Scientist: What surface does this nanobody cover on its target, the TY-Chap N-terminal domain-containing protein from Rothia?

The target, possibly one domain of the protein: MIWQEFEVHLFSTIINFTARTILIIGASNEQGKTGVPFAQFAGINALYGGNTDLVAAICGENVPEDMATFTPQQRDDLQQLGFTPSDDGMTWQRRLPWPAMSHVIWDTVRASTLRLRDIGGIESPDQLTYKAWRYPSNSTKNENDIGDKKLRIPELGIRREQQ

The starting nanobody: QVQLQESGGGSVQAGGSLTLSCAASGYTFSLYAMGWFRQAPGKENEGVAAISAGYGGTTYADSVKGRFTISRDNAKDTVYLRMNSLKPEDTAIYYCASSESRILLFDTFQYWGQGTQVTVSS

Co-folded model of the target and the binder:
């Protein structure tokens, strides 16, 4: 798969994202685990009460497995995509009220490939794996939603992390 | 495979201290965020403290800030909650939790222990 195809697959995955769902995409290590650098997406309960907000995150500069120093241009590019660094340096993040406009979703896709391809030097999306899960609903309103500890997303077009 | 086992709970008088421990197994501990949650009788589960995988970023509920300290020992695969200046309102079952999430939010935790009771009498 080429990077342009991966971006389309990621966009399609994000536009259909649901509450309580976590997706991590990263470089596959020698054990087949999803490692660093990474991109992460989290569907969470809205700050104002509602269905979902999306938190999009990319691998930050202070990740112990892959310390990095972004150039001033790379920082500016991330800021233009609406991302800001977390206090612990583990991520750069953007929180999106949901549903979001298509161009905003594309910005999160571009931030992901900026971190993985351009900063991280990953030559092909075939070097990526993903892991995903959906945690159980804490609401009595949806008593049958027990979550999914190993969520499958075949439309993403990259391999799921090996056990 | 992921297993979390809490210990250190018990009864204490108001103003006292306790330290909870949570032993983790079945995964690479240093790569996971760890957290403590609690559930008091008749109340919903609430996040108490969380600690990131990396350089020890932490977050606390406002009700425990300044009194509770989360820490981790990656060599022992153990997370701790030091609880000082305990109040009757801190009476709850305390749960250890872990997450593969790199975003440090209470909503992202996926693995849970069985819980340990903390009772604070006046």
């Amino acid at each position: 798969m080429i990077w342009q195809e991966f971006e389309v697959h990621l966009f399609s995955t994000i536009i259909n994202f649901t509450a309580r769902t976590i997706l991590i995409i990263g470089a596959s290590n020698e054990q087949g685990k999803t490692g660093v650098p990474f991109a992460q997406f989290a569907g969470i309960n809205a700050l104002y009460g509602g269905n979902t907000d999306l938190v999009a995150a990319i691998c930050g500069e202070n990740v112990p497995e892959d310390m990095a120093t972004f150039t001033p241009q790379q920082r500016d590019d991330l800021q233009q995509l609406g991302f800001t660094p977390s206090d612990d340096g583990m991520t750069w993040q953007r929180r999106l009220p949901w549903p979001a406009m298509s161009h905003v979703i594309w910005d999160t896709v571009r931030a992901s490939t900026l971190r993985l391809r351009d900063i991280g030097g990953i030559e092909s999306p075939d070097q990526l794996t993903y892991k995903a899960w959906r945690y159980p609903s804490n609401s009595t309103k949806n008593e049958n939603d027990i979550g999914d500890k190993k969520l499958r997303i075949p439309e993403l077009g990259i391999r799921r992390e090996q056990q | 495979q992921v297993q979390l086992q809490e210990s250190g709970g018990g009864s204490v008088q108001a103003g006292g201290s306790l330290t909870l421990s949570c032993a983790a197994s079945g995964y690479t501990f240093s790569l996971y965020a760890m957290g403590w949650f609690r559930q008091a009788p008749g109340k919903e589960n609430e996040g108490v403290a969380a600690i990131s995988a990396g350089y020890g970023g932490t977050t606390y509920a406002d009700s425990v800030k300044g009194r509770f300290t989360i820490s981790r020992d990656n060599a022992k695969d153990t997370v701790y909650l030091r609880m000082n200046s305990l109040k009757p309102e801190d009476t709850a079952i305390y749960y250890c939790a872990s997450s593969e999430s790199r975003i440090l939010l209470f909503d992202t935790f996926q693995y849970w222990g069985q819980g340990t009771q903390v009772t604070v009498s006046s």

Colleague: It covers a set of strands and neighbouring loops, mixing hydrophobic, polar and charged side chains. All structures and binding changes here are computed from modelled interfaces rather than measured. Numbering runs sequentially along each chain, without an antibody scheme. Each round mutates the parent, the best design so far.

Scientist: What comes of Y55W/R102K/I103F/D107I, in CDR2 and CDR3?

Colleague: Predicted affinity is far lower. In the parent, Y55 rests on target N62. R102 lies against target F38 and M90, forms a salt bridge with E65 and hydrogen-bonds to Q40 through its backbone. I103 sits among target Q40, V55, A57 and Q93, while the D107 backbone bonds to target Y135. The mutant has no reliable pose, and no single mutation can be blamed.

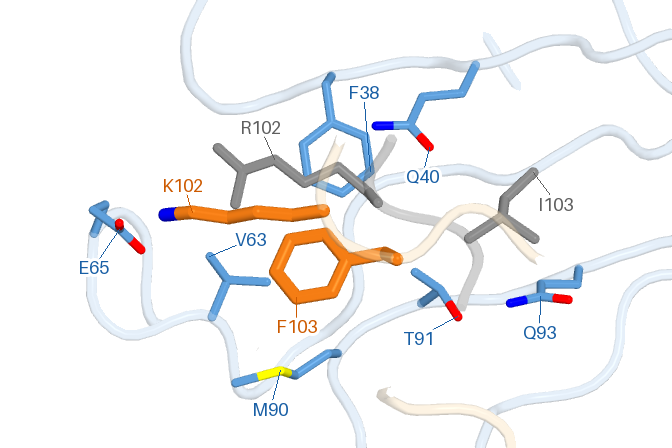
I103F and R102K near target F38, Q40, E65 and Q93, with old side chains gray, new ones orange and target residues blue. In every panel, a dashed line is a polar contact in that particular model; the text follows the consensus of the predictions, so the two can differ.

Scientist: And G54T/Y55E, in CDR2?

Colleague: It is about as good a predicted binder as the parent. Where glycine only grazes target P64 and M90, threonine packs against both and N62. E55, though, has no lasting contact to replace the tyrosine's. Gain and loss may cancel, and the parent stays.

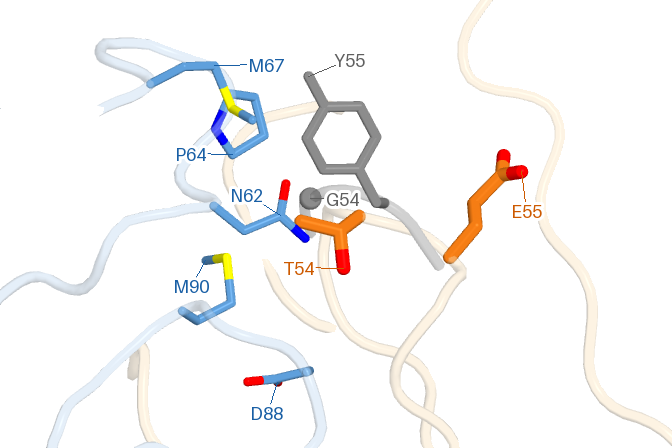
G54T and Y55E beside target N62, P64 and M90.

Scientist: What about I103D, in CDR3?

Colleague: That is a far poorer predicted binder, with no dependable pose. Isoleucine fills a partly hydrophobic site at target V55 and A57. Burying a carboxylate there probably costs hydration without supplying a countercharge.

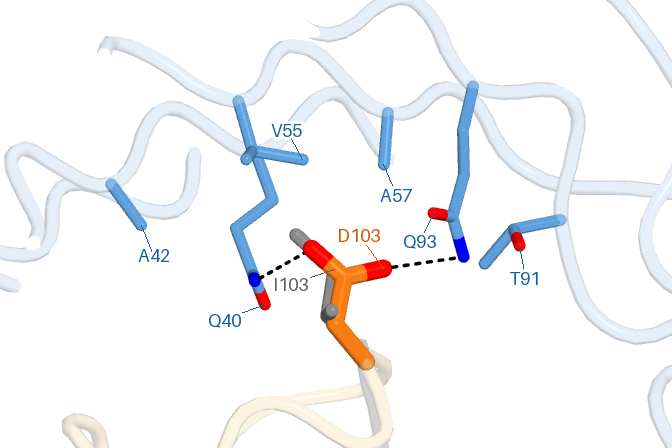
I103D among target Q40, V55, A57 and Q93.

Scientist: How does E100R/R102S fare in the same loop?

Colleague: Predicted affinity is much lower, and the placement is uncertain. The parent's E100 lies against target W133 and pairs with K131, though it is also near the like-charged E161. Arginine could repel K131, while serine at 102 offers little to cover target F38. Either could contribute.

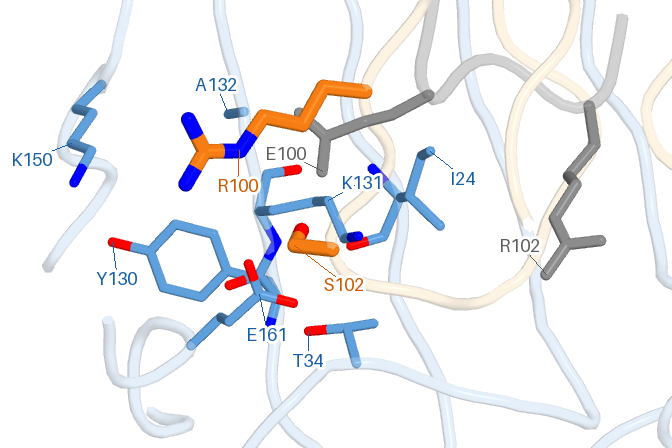
E100R and R102S, with the variant laid onto the earlier pose, near target I24, K131 and E161.

Scientist: And E100Y/I103V, also in CDR3?

Colleague: This makes a much poorer predicted binder, without a trustworthy pose. Tyrosine cannot form the salt bridge to target K131, and valine offers one carbon less to target V55 and A57. The pair doesn't reveal what either does alone.

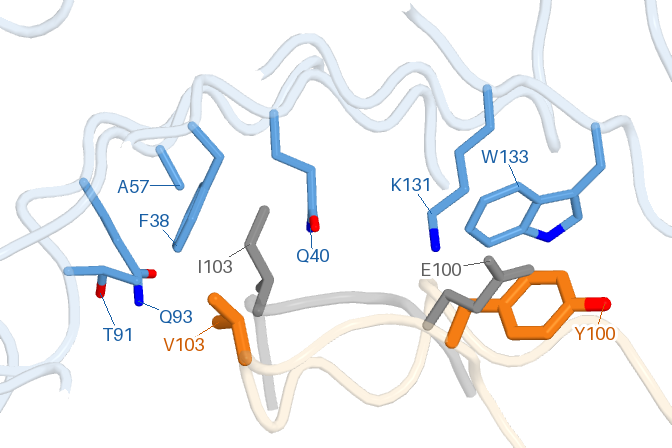
E100Y and I103V with target Q40, A57, K131 and W133.

Scientist: What does I103N do?

Colleague: Predicted affinity is far lower. Asparagine only skims target Q40, V55, A57 and Q93, all of which isoleucine packs against. Extra contacts from binder Y55 don't compensate. Since asparagine is uncharged, polarity itself seems unwelcome here.

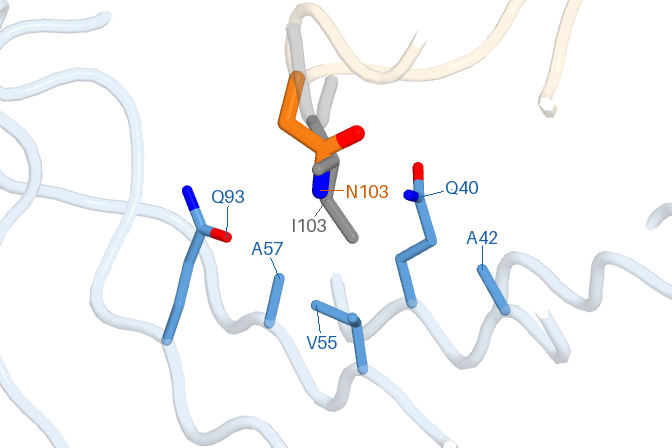
I103N facing target Q40, V55, A57 and Q93.

Scientist: How about I103Y/L105F, in CDR3?

Colleague: The result is a far poorer predicted binder with no convincing pose. In the parent, I103 is already well packed, whereas L105 only brushes target I44 and V55. The rings may be too bulky, which would also fit the earlier mutant containing I103F, but neither round isolates position 103.

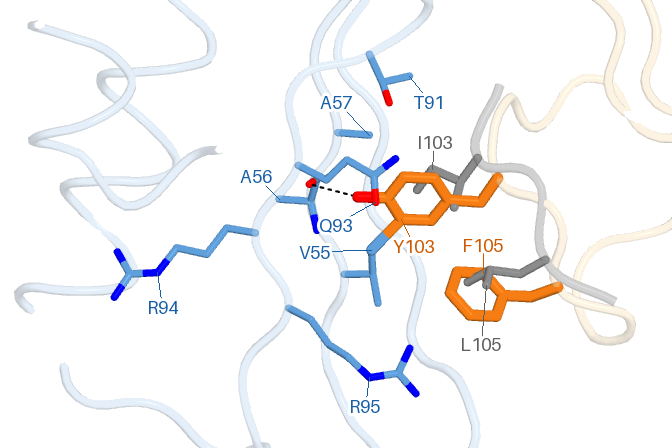
I103Y and L105F near target V55, A57, Q93 and R95.

Scientist: And R102L by itself?

Colleague: Predicted affinity is lower. Leucine keeps the packing on target F38 and the backbone bond to Q40, and reaches T91, but gives up M90 and the E65 salt bridge. The pose shifts, and binder I103 leaves target Q93. Leucine may fill this space less well than the longer arginine.

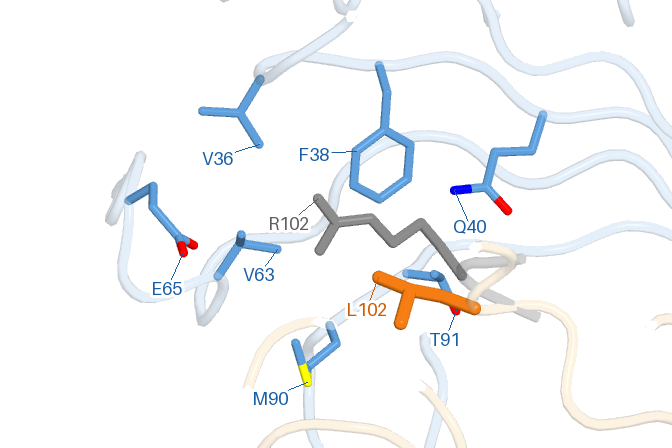
R102L among target F38, Q40, E65, M90 and T91.

Scientist: What happens with L31Q, in CDR1?

Colleague: Predicted affinity is essentially unchanged. Leucine rests against target E65 and glutamine hardly reaches it, while binder Y55 picks up target P64. The CDR1 contact looks dispensable, and the parent stays.

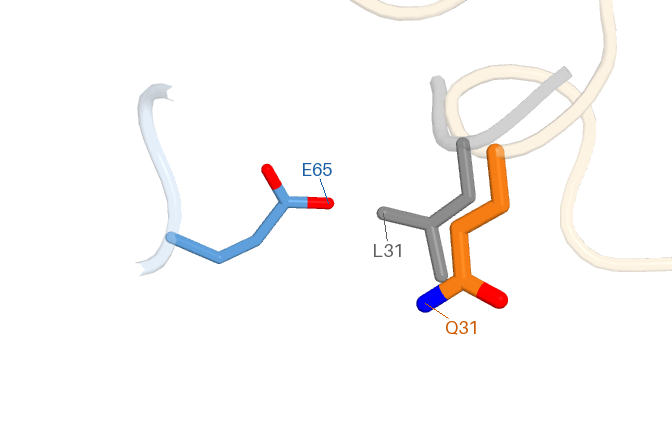
L31Q beside target E65.

Scientist: And S101G/F109L, in CDR3?

Colleague: It is a much poorer predicted binder, and no pose can be trusted. The parent's S101 hydrogen-bonds to target Q40 and lies against W133. Glycine removes that side chain and may loosen the loop. F109 has only a glancing contact with target Y135, but could support the loop's shape, so the cause stays open.

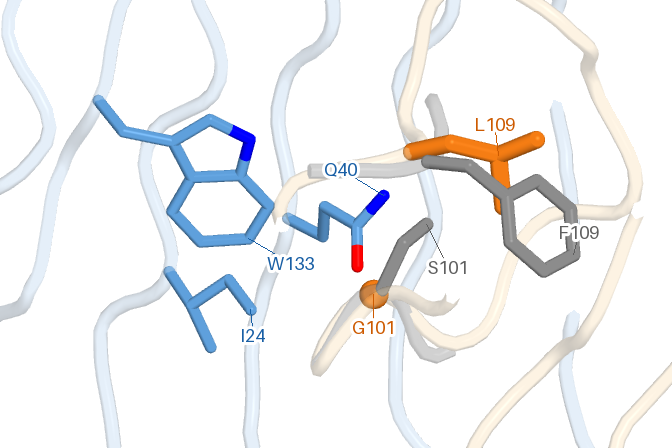
S101G and F109L, shown with target I24, Q40 and W133.

Scientist: What of E100D/Q110D, in that loop too?

Colleague: Predicted affinity is lower. D100 keeps the salt bridge with target K131 and the packing on W133, and D110 adds a hydrogen bond to W133 while still lying against it, as glutamine does. Binder R102 trades its salt bridge with target E65 for contacts with I24 and T34. The shorter side chains may reposition the loop, but the contacts don't clearly explain the loss.

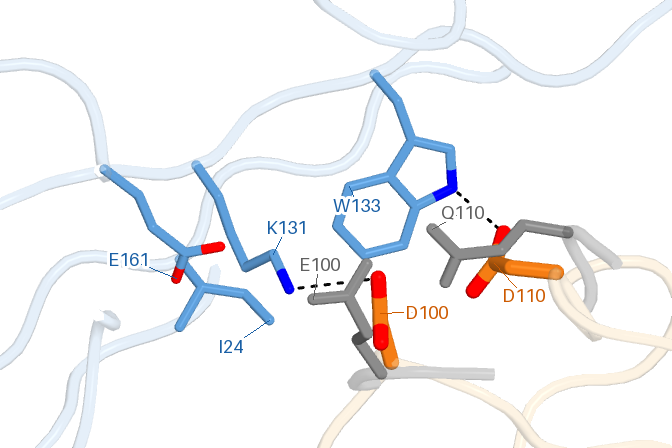
E100D and Q110D near target K131, W133 and E161.

Scientist: How does A53G/G54E/S101Q/R102L turn out, across CDR2 and CDR3?

Colleague: It is a far poorer predicted binder, lacking a credible pose. The parent's A53 and G54 sit at the fringe, by target M90. R102L is already unfavorable alone, and glutamine may crowd the spot where S101 meets target Q40 and W133. Their shares can't be separated.

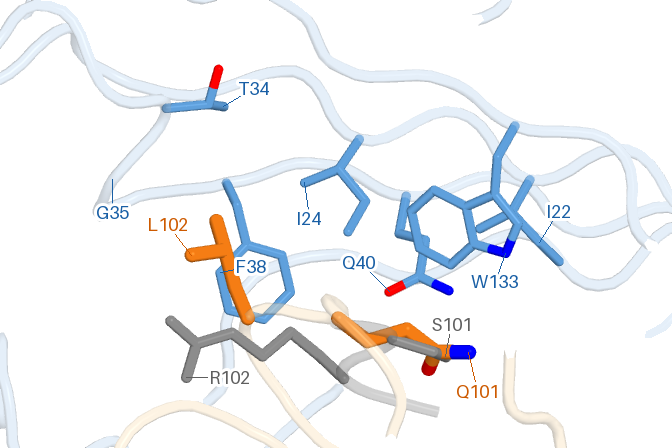
S101Q and R102L, with the variant laid onto the earlier pose, near target I24, F38, Q40 and W133.

Scientist: And G57S, in CDR2?

Colleague: Predicted affinity is higher, so this becomes the parent. Glycine scarcely meets target D88, whereas serine hydrogen-bonds to it, a natural role for a hydroxyl beside a carboxylate. Binder Y55 also gains a bond to the backbone of target N62 and packs against P64 and M90, although L31 leaves target E65. The serine plausibly steadies CDR2.

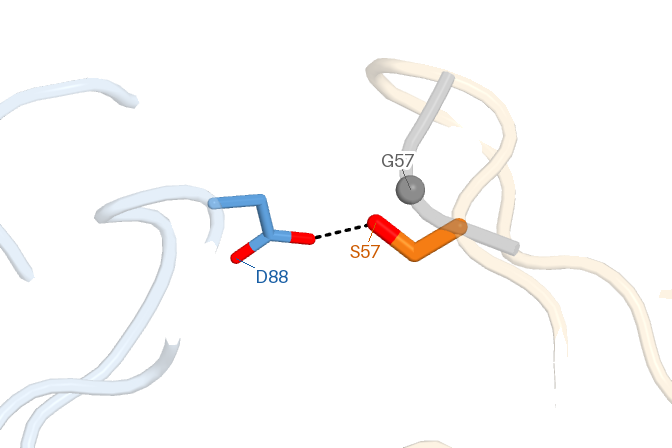
G57S beside target D88.

Scientist: What about S57R/I103V/D107N/F109Y, in CDR2 and CDR3?

Colleague: Predicted affinity is far lower than the new parent's. Arginine loses the bond to target D88 and, despite its opposite charge, makes only faint contact. V103 retains just target Q93, N107 loses target I44 and the backbone bond to Y135, and Y109 stays peripheral. Binder S101 and R102 lose contacts too, so the damage appears widely spread.

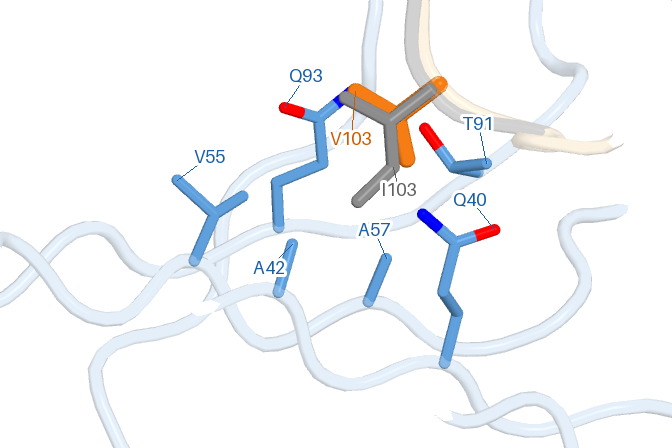
I103V among target Q40, V55, A57 and Q93.

Scientist: And R102Y/D107E, in CDR3?

Colleague: This is a better predicted binder, and both mutations carry forward. Tyrosine keeps target F38 and the backbone bond to Q40, and adds packing on I24, though the E65 salt bridge goes. E107 still lies against target I44 and Y135 but loses the backbone bond. A broad ring may suit the hydrophobic I24 and F38 better than arginine or leucine, although neither mutation is tested alone.

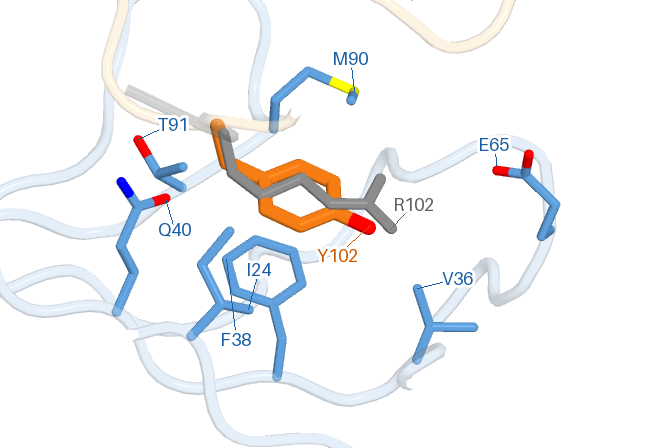
R102Y among target I24, F38, Q40 and E65.

Scientist: What does G54N do in CDR2?

Colleague: Predicted affinity is about level, so the parent stays. Asparagine packs against target P64 and M90, where glycine makes only slight contact with M90. As with the earlier threonine, added contact here brings no evident gain.

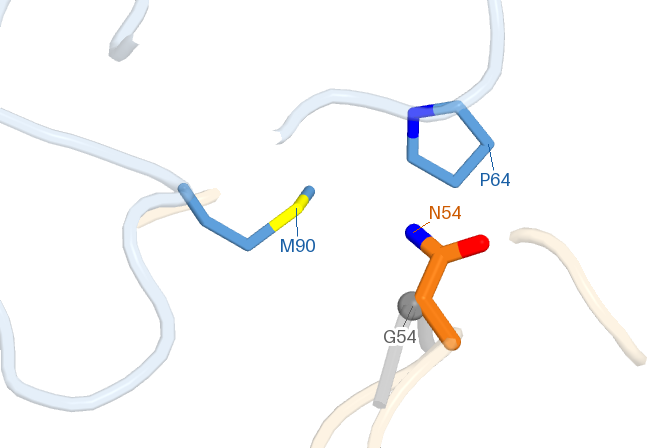
G54N beside target P64 and M90.

Scientist: And A33L/G54N/I103V/L105E, spanning the three CDRs?

Colleague: Predicted affinity is higher, and all four are kept. L105 only grazes target I44, V55 and R95, whereas glutamate packs against I44 and forms a salt bridge with R95. V103 holds target Q40 and V55, but loses A57 and a backbone bond to Q40. N54 again meets target P64 and M90, and neither alanine nor leucine at 33 makes steady contact. The new charge pair is a plausible source of the gain, but it isn't isolated. Valine at 103 is evidently tolerable in this setting.

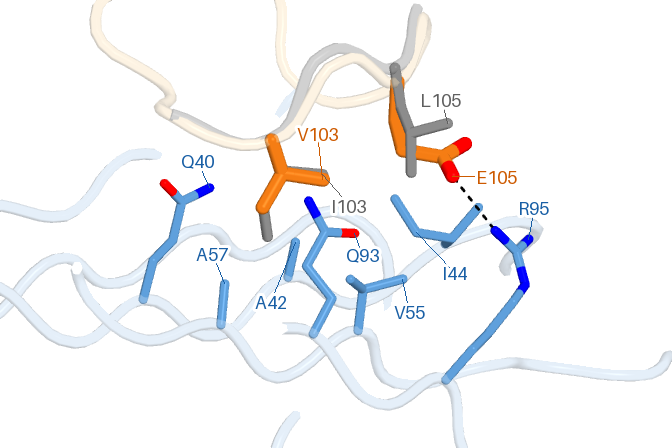
I103V and L105E with target Q40, I44, V55 and R95.

Scientist: Which design comes out best overall?

Colleague: That one, carrying A33L/G54N/G57S/R102Y/I103V/L105E/D107E. It is a far better predicted binder than the start, with a confidently modelled interface.

Its sequence: QVQLQESGGGSVQAGGSLTLSCAASGYTFSLYLMGWFRQAPGKENEGVAAISANYGSTTYADSVKGRFTISRDNAKDTVYLRMNSLKPEDTAIYYCASSESYVLEFETFQYWGQGTQVTVSS

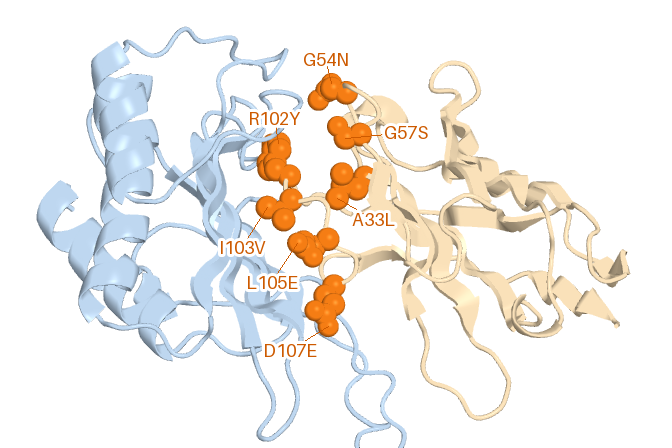
The whole final complex, with the target pale blue, the binder pale orange and side chains that differ from the start as orange spheres.

Scientist: So what does this target want from a binder?

Colleague: The predictions favor a CDR3 laid across the target's strands. Glutamate at binder position 100 pairs with target K131, and a small serine at 101 meets target Q40 and W133. Position 102 seems to suit a large side chain covering target F38, with tyrosine also reaching I24, and need not be charged. Position 103 favors a branched aliphatic residue against target Q40 and V55. The best design also sets E105 against target R95, E107 against Y135, and T108 and Q110 along W133. In CDR2, the predictions favor serine at 57 for target D88, beside a Y55 that covers target N62, P64 and M90. Binder positions 31 and 54 look more forgiving.

The clearest things to avoid are aspartate or asparagine at 103, and leucine in place of arginine at 102. Rings at 103, and replacements for E100 or S101, also accompany lower predicted affinity, though always alongside other mutations.